# Fitting a nanobody to a DUF1971 domain

A valine sat at the heart of this binding site, its small, greasy side chain projecting from a strand between a tyrosine and a proline-containing loop. It belonged to the target, a DUF1971 domain-containing protein from Alcaligenaceae.

Target sequence: MSEKMRDEPSPPSGQSLPNLTDTLPAGIKPYSVSPVFTPDNLPEALKTAHTVKAGTWGLLKVQSGALRYVRDSVPHAEVVLTAGQQVVIEPQVQHHVAFESPGSFQITFCRADA

Starting nanobody: AVQLQASGGGFVQPGGSLRLSCAASGFTFSRYAFGWFRQAPGKEREFVSAISPDNGVTYYADSVKGRFTISRDNSKNTVYLQMNSLRAEDTATYYCARGRRPHDFVKLESEPYDVWGQGTQVTVSS

Modelled complex:
């Protein structure tokens, strides 16, 4: 059995995910892509609680290493993501990230079709 | 005058390769993201690939991923699109475009691009 992908519903790929999801809602399309972030270029704003604006979703995908994603809004949740794993950043929900080990991730910003 | 000039199109057989060039003038090239778009007859213009101003971060449409490579040479103010393993469905007029904002993220839609080159025709046929 491989740890890289599973079809079956299972406990989240991290610590606790009752309020975290890895799949965008239907009808949400990508419109912008961030730089690849590493420990060397990670903006300070991403390390502290912040939000994306109303109507904007993020799909955060980890390329290497281990990244902790924290939902700072109530209900609080967090997950540690490794290569190939992803999490949805919901509009107006406070969150932040921290590397658990050196690596990289990238965010695709998405929105509803106009 | 801010200008982009795309070149390098041509006729090629399936499986072949072409390299497109997009020469820029009239602005500080290194500050901007660039995109390649294409339009086949009777179809809407579609995103092909884009490259950021910083770190050279690249993005590709699923239909070209693994076959096309975008690159830039800041010393020559030029963006390139290396197209390998070409297919009939790659036949289109190819356009390069400059992102509207300096130091911005890569954009996947045409609206955030404010300067467009003239197209260069790519025809893939046996």
């Amino acid at each position: 059995m491989s740890e890289k992908m599973r079809d079956e519903p299972s406990p989240p790929s991290g610590q606790s995910l009752p309020n975290l999801t890895d799949t965008l809602p239907a009808g949400i399309k990508p419109y912008s892509v961030s730089p690849v972030f590493t420990p060397d270029n990670l903006p300070e704003a991403l390390k502290t609680a912040h939000t994306v604006k109303a109507g904007t979703w993020g799909l955060l995908k980890v390329q290497s290493g281990a990244l902790r994603y924290v939902r700072d809004s109530v209900p609080h949740a967090e997950v540690v993501l490794t290569a190939g794993q992803q999490v949805v950043i919901e509009p107006q929900v406070q969150h932040h990230v921290a590397f658990e080990s050196p690596g990289s991730f990238q965010i695709t910003f998405c929105r509803a079709d106009a | 005058a801010v200008q982009l000039q795309a070149s390098g199109g041509g006729f090629v057989q399936p499986g072949g390769s072409l390299r497109l060039s997009c020469a820029a003038s009239g602005f500080t090239f290194s500050r901007y993201a660039f995109g390649w778009f294409r339009q086949a007859p009777g179809k809407e213009r579609e995103f092909v690939s884009a490259i950021s101003p910083d770190n050279g971060v690249t993005y590709y449409a699923d239909s070209v991923k693994g076959r096309f490579t975008i690159s830039r040479d800041n010393s020559k103010n030029t963006v390139y699109l290396q197209m390998n393993s070409l297919r009939a469905e790659d036949t289109a007029t190819y356009y390069c475009a400059r992102g509207r904002r300096p130091h911005d993220f890569v954009k996947l839609e045409s609206e955030p691009y404010d300067v467009w080159g003239q197209g260069t025709q790519v025809t893939v046929s046996s």

Every structure and outcome here was computed, not measured in an assay. Numbering is sequential along each chain and follows no antibody scheme.

The starting binder laid its CDR3 loop along that strand, with backbone hydrogen bonds from Val106 to target Val33 and from Leu108 to target Tyr31. Binder Phe105, Lys107 and Glu109 added side-chain contacts, as did Tyr59 from CDR2. In each round, a script made one or two swaps in the best design so far.

## Round 1: p.Leu108Trp

Binder Leu108 rested against target Pro30, Tyr31 and Val33. The thing to know about swapping it for tryptophan is that it greatly weakened the predicted interaction. The binder could no longer be placed with confidence, perhaps because the double ring did not fit where leucine had.

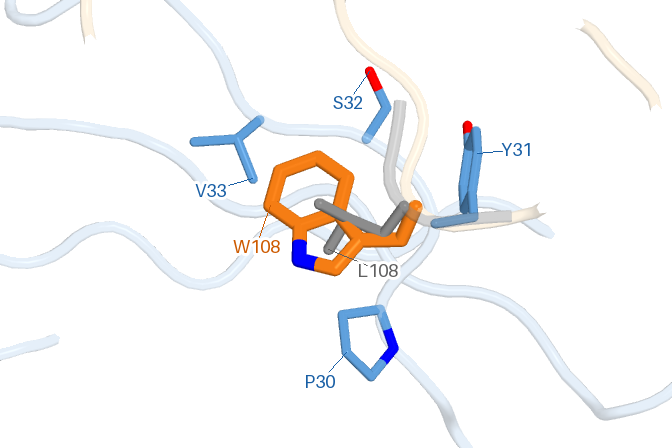
Binder p.Leu108Trp on the earlier pose, with the old side chain gray, the new one orange, and target Pro30 through Val33 blue. Here and below, any dashes link polar atoms that lie close in one sampled model; the discussion ignores those that don't recur across predictions.

## Round 2: p.Gly99Leu and p.Asp104Gly

Neither Gly99 nor Asp104, both in CDR3, touched the target consistently. Once they became leucine and glycine, the modeled interaction was badly undermined, with no reliable pose. Moving a flexible glycine may have reshaped the loop, though the contacts offered no explanation.

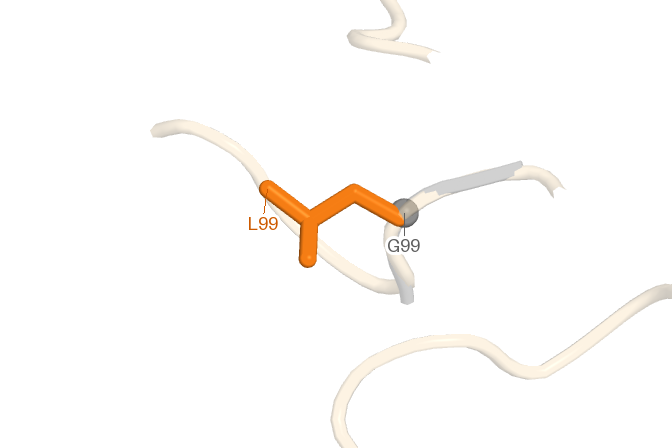
Binder p.Gly99Leu, overlaid on the earlier pose.

## Round 3: p.Ala33Val and p.Phe34Met

The binder's Ala33 and Phe34, in CDR1, made no lasting contact with the target. With valine and methionine there, the binder was predicted to bind better, and this became the best design so far. The new residues also stayed off the interface. They may have improved packing beneath the loops, but neither could be credited alone.

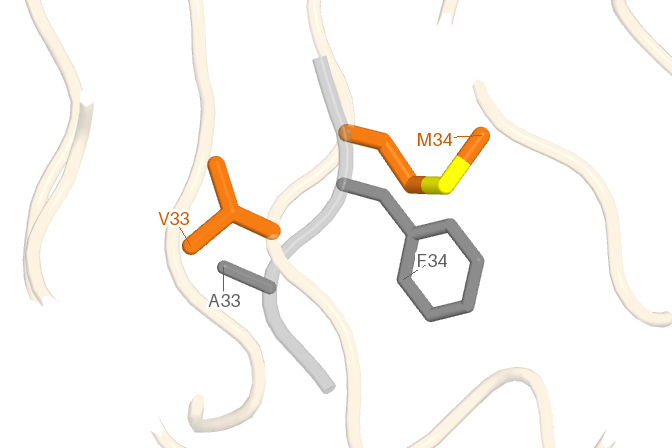
The binder swaps p.Ala33Val and p.Phe34Met.

## Round 4: p.Phe105Leu

Phe105 in CDR3 nestled against target Val33, Ser34, Pro35 and Phe109. The modeled complex suggested that leucine here loosened binding sharply. The binder shifted, and Leu105 reached only target Pro35. A smaller, branched side chain probably could not cover the patch as the flat ring had.

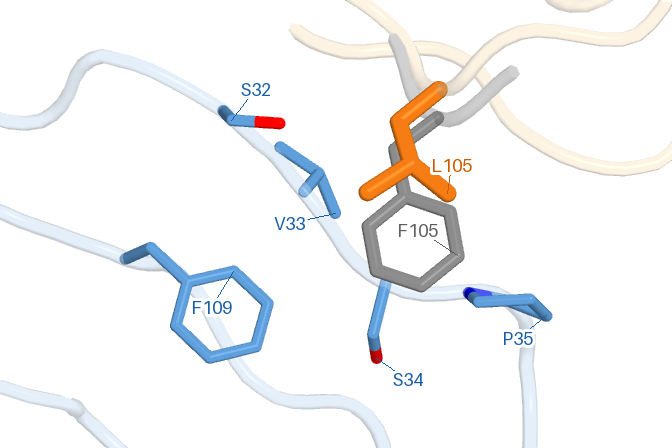
Binder p.Phe105Leu beside target Val33, Ser34, Pro35 and Phe109.

## Round 5: p.Tyr59Phe and p.Phe105Ile

Binder Tyr59, which leaned on target Val33, lost its hydroxyl, while binder Phe105 traded its ring beside target Pro35 and Phe109 for isoleucine. The pair weakened predicted binding severely, and no dependable pose emerged. Round 4 made the missing ring the likelier cause, without clearing the other swap.

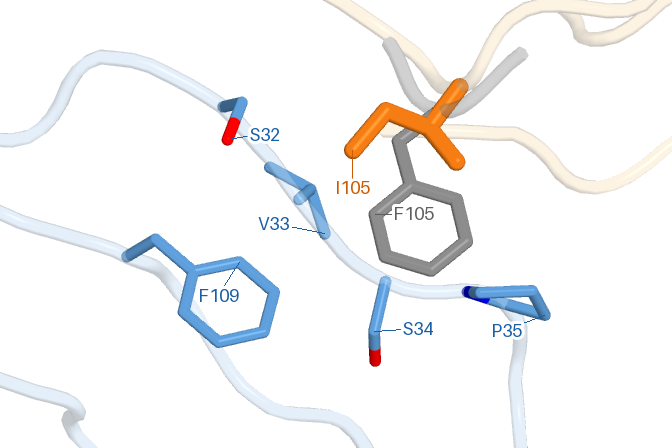
Binder p.Phe105Ile with target Val33, Ser34, Pro35 and Phe109.

## Round 6: p.Val57Leu and p.Tyr59Leu

In CDR2, Val57 lay against target Pro35 and Tyr59 against target Val33. Once both became leucine, the computed interaction was heavily undermined and the binder's placement uncertain. Hydrophobic character alone was apparently not enough at one or both positions.

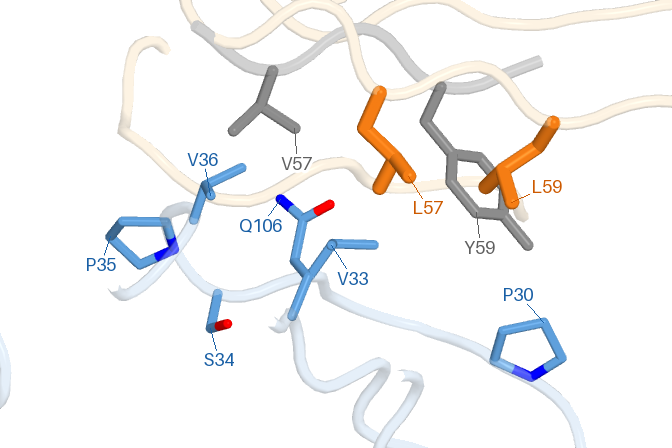
Binder p.Val57Leu and p.Tyr59Leu near target Val33, Pro35 and Gln106.

## Round 7: p.Phe105Leu and p.Leu108Tyr

Binder Phe105 and Leu108 flanked target Val33, reaching target Pro35 and Pro30 respectively. With leucine at 105 and tyrosine at 108, the binder was expected to bind far worse. No convincing complex formed. Since p.Phe105Leu had been costly alone, the tyrosine's share remained unknown.

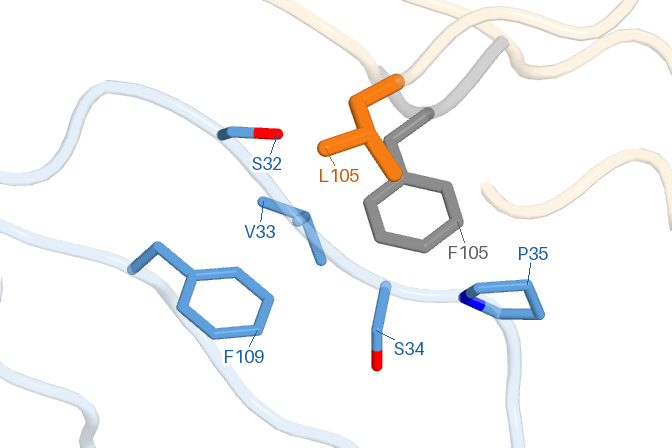
Binder p.Phe105Leu on the earlier pose, near target Val33, Pro35 and Phe109.

## Round 8: p.Asn55Gly

Asn55 in CDR2 had no regular partner on the target. The modeled complex suggested that glycine here tightened binding, and the swap was carried forward alongside the CDR1 pair. Gly55 gained no contact to explain this. Glycine tolerates unusual backbone angles, so it may have eased a turn in the loop.

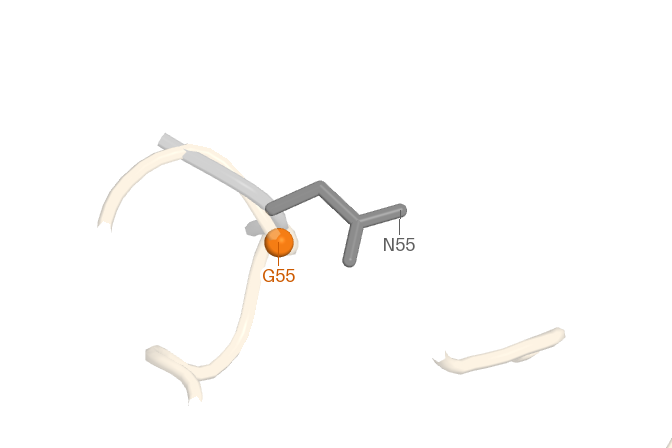
A close view of binder p.Asn55Gly.

## Round 9: p.Phe105Ser and p.Val106Phe

These swaps moved the aromatic ring one step along CDR3. Phe105 had covered the patch around target Pro35, while Val106 touched target Val33 and hydrogen-bonded through its backbone to that residue and target Ser32. The move greatly weakened the predicted interaction and left the pose unresolved. A ring next door apparently could not compensate for a small, polar serine at 105.

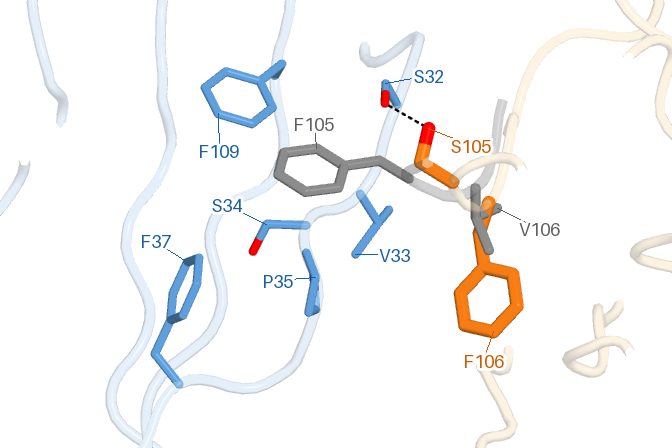
Binder p.Phe105Ser and p.Val106Phe near target Ser32, Val33, Pro35 and Phe109.

## Round 10: p.Ser110Glu

Binder Ser110 lay just past CDR3's contact stretch, without a stable hold on the target. Once it became glutamate, the modeled interaction was strongly undermined. There was no trustworthy pose to show why, though extra bulk or a negative charge beside binder Glu109 might have disturbed the loop.

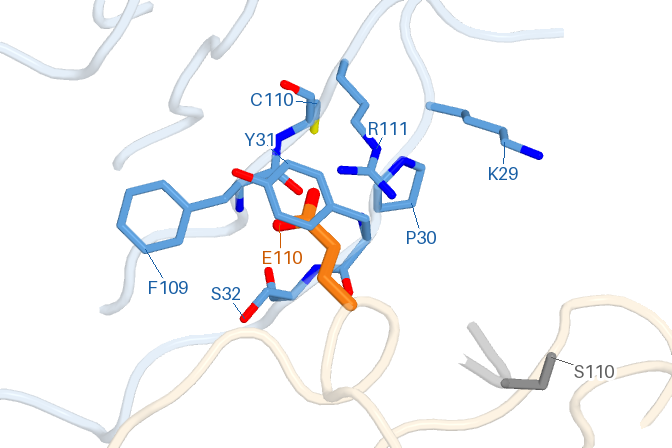
Binder p.Ser110Glu on the earlier pose, near target Lys29, Tyr31 and Arg111.

## Round 11: p.Lys107His

Lys107 in CDR3 formed a hydrogen bond with target Ser32. With histidine instead, the binder was predicted to bind much worse. His107 only grazed target Tyr31 and Ser32, and binder Leu108 lost its contact with target Val33. The shorter, stiffer side chain probably missed the hydrogen bond and unsettled its neighbor.

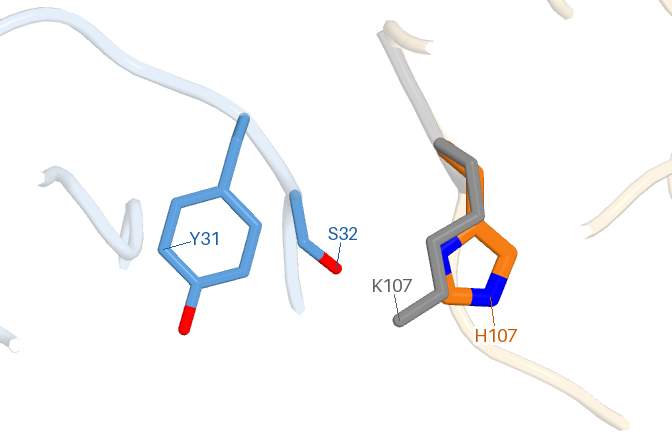
Binder p.Lys107His beside target Tyr31 and Ser32.

## Round 12: p.Glu109Met

Glu109 in CDR3 lay against target Tyr31 and formed a salt bridge with target Arg111. Modeling suggested that methionine loosened binding drastically, leaving no clear docking position. Methionine has similar reach but no charge, which pointed to the lost salt bridge.

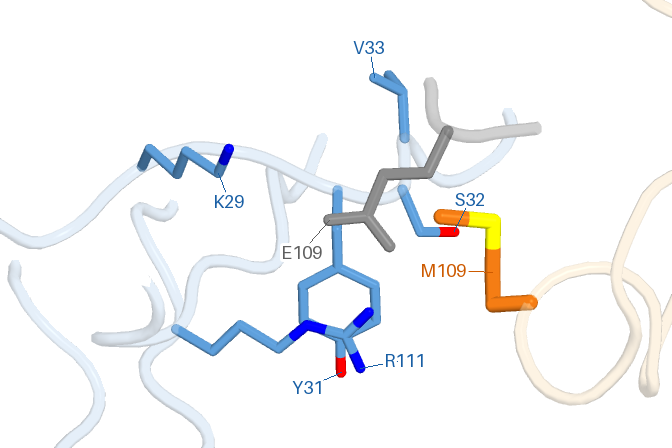
Binder p.Glu109Met on the earlier pose, near target Lys29, Tyr31 and Arg111.

## Round 13: p.Val57Trp and p.Leu108Asn

Binder Val57 now only brushed target Val33 through Val36 and Gln106, while binder Leu108 still covered target Pro30, Tyr31 and Val33. Swapping them for tryptophan and asparagine greatly weakened computed binding, and the pose became unreliable. Crowding at 57, a polar amide on a greasy surface at 108, or both could have been responsible.

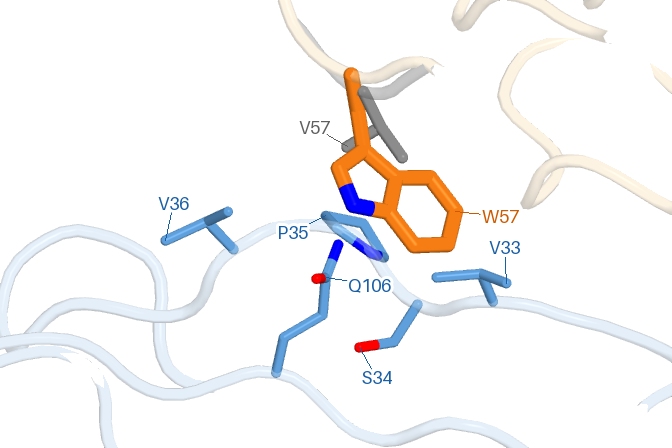
Binder p.Val57Trp on the earlier pose, near target Val33 through Val36 and Gln106.

## Round 14: p.Phe105Met

Binder Phe105 still spanned target Val33, Ser34, Pro35 and Phe109. Once it became methionine, the predicted interaction was severely undermined. Met105 lost target Pro35 while keeping the other partners, and the binder moved. Like leucine, it covered only part of the patch, suggesting that the ring's breadth mattered.

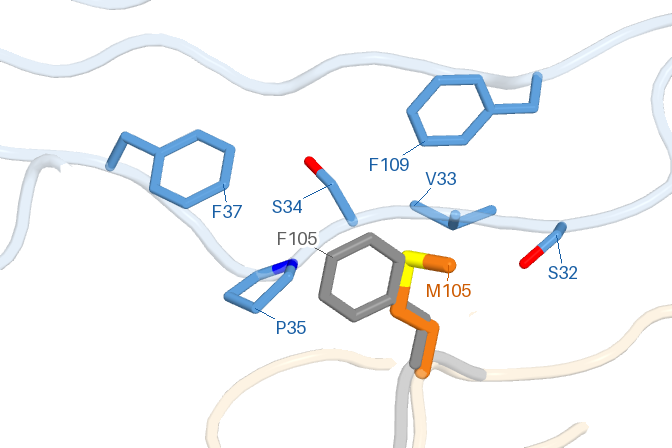
Binder p.Phe105Met among target Val33, Ser34, Pro35 and Phe109.

## Round 15: p.Tyr59Trp and p.His103Thr

Tyr59 in CDR2 sat against target Val33, while His103 in CDR3 had no persistent contact. With tryptophan and threonine there, the binder was expected to bind better, and both swaps joined the best design so far.

Trp59 still met target Val33, and Thr103 stayed off the interface. Elsewhere, binder Asp104 settled against target Pro35, while binder Val106 lost its backbone hydrogen bond to target Ser32. The larger ring may have covered the valine more fully, or threonine may have adjusted CDR3, but neither swap was tried alone.

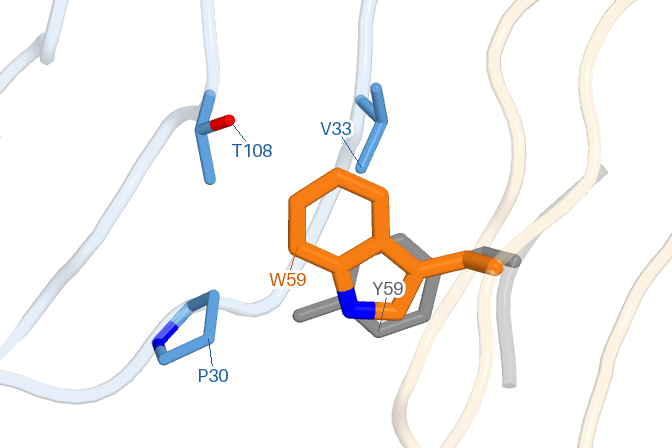
Binder p.Tyr59Trp with target Pro30, Val33 and Thr108.

## Round 16: p.Leu108Ile and p.Glu109Gln

Binder Leu108 and Glu109 both touched target Tyr31, and the glutamate paired with target Arg111. Modeling suggested that isoleucine and glutamine loosened binding greatly, with no credible pose. Losing the charge was a plausible cause, as in round 12, though isoleucine's different branching may also have mattered.

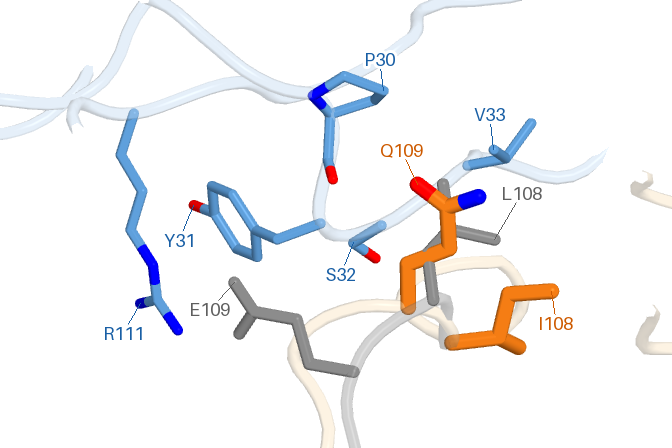
Binder p.Leu108Ile and p.Glu109Gln on the earlier pose, near target Pro30, Tyr31, Val33 and Arg111.

## The resulting design

The overall best came from round 15 and carried p.Ala33Val, p.Phe34Met, p.Asn55Gly, p.Tyr59Trp and p.His103Thr. Its predicted binding was far better than the starting design's, and its interface was modeled with confidence.

Final sequence: AVQLQASGGGFVQPGGSLRLSCAASGFTFSRYVMGWFRQAPGKEREFVSAISPDGGVTWYADSVKGRFTISRDNSKNTVYLQMNSLRAEDTATYYCARGRRPTDFVKLESEPYDVWGQGTQVTVSS

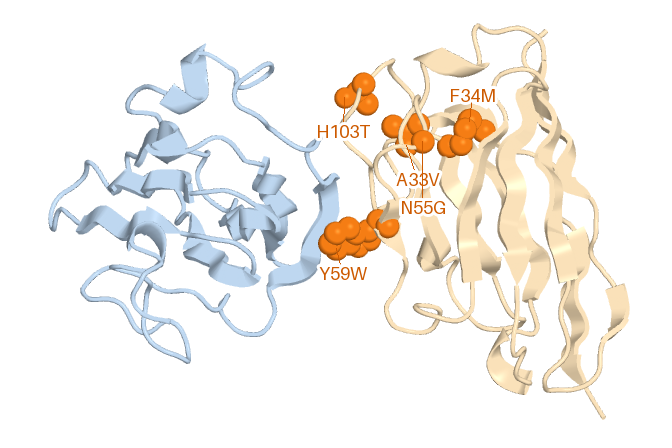
The final complex, with the target pale blue, the binder pale orange, and side chains that differ from the start as orange spheres.

## What this target wants

The predictions favored a CDR3 running along the target strand, with binder Val106 and Leu108 bonded backbone to backbone with target Val33 and Tyr31. On that frame, they preferred an aromatic ring at binder 105 for the patch around target Pro35 and Phe109, and leucine at 108 against target Pro30, Tyr31 and Val33. The favored polar partners were a long hydrogen-bond donor at binder 107 for target Ser32 and a negative charge at binder 109 for target Arg111. From CDR2, a large aromatic at 59 covered target Val33.

The predictions argued against removing the binder's ring at 105, enlarging 108, neutralizing 109, or placing histidine at 107 or glutamate at 110. Every variant that altered binder positions 105 through 110 fared far worse, even with conservative swaps. The modeled gains came from keeping that stretch and adjusting its surroundings, mostly at positions with no lasting target contact.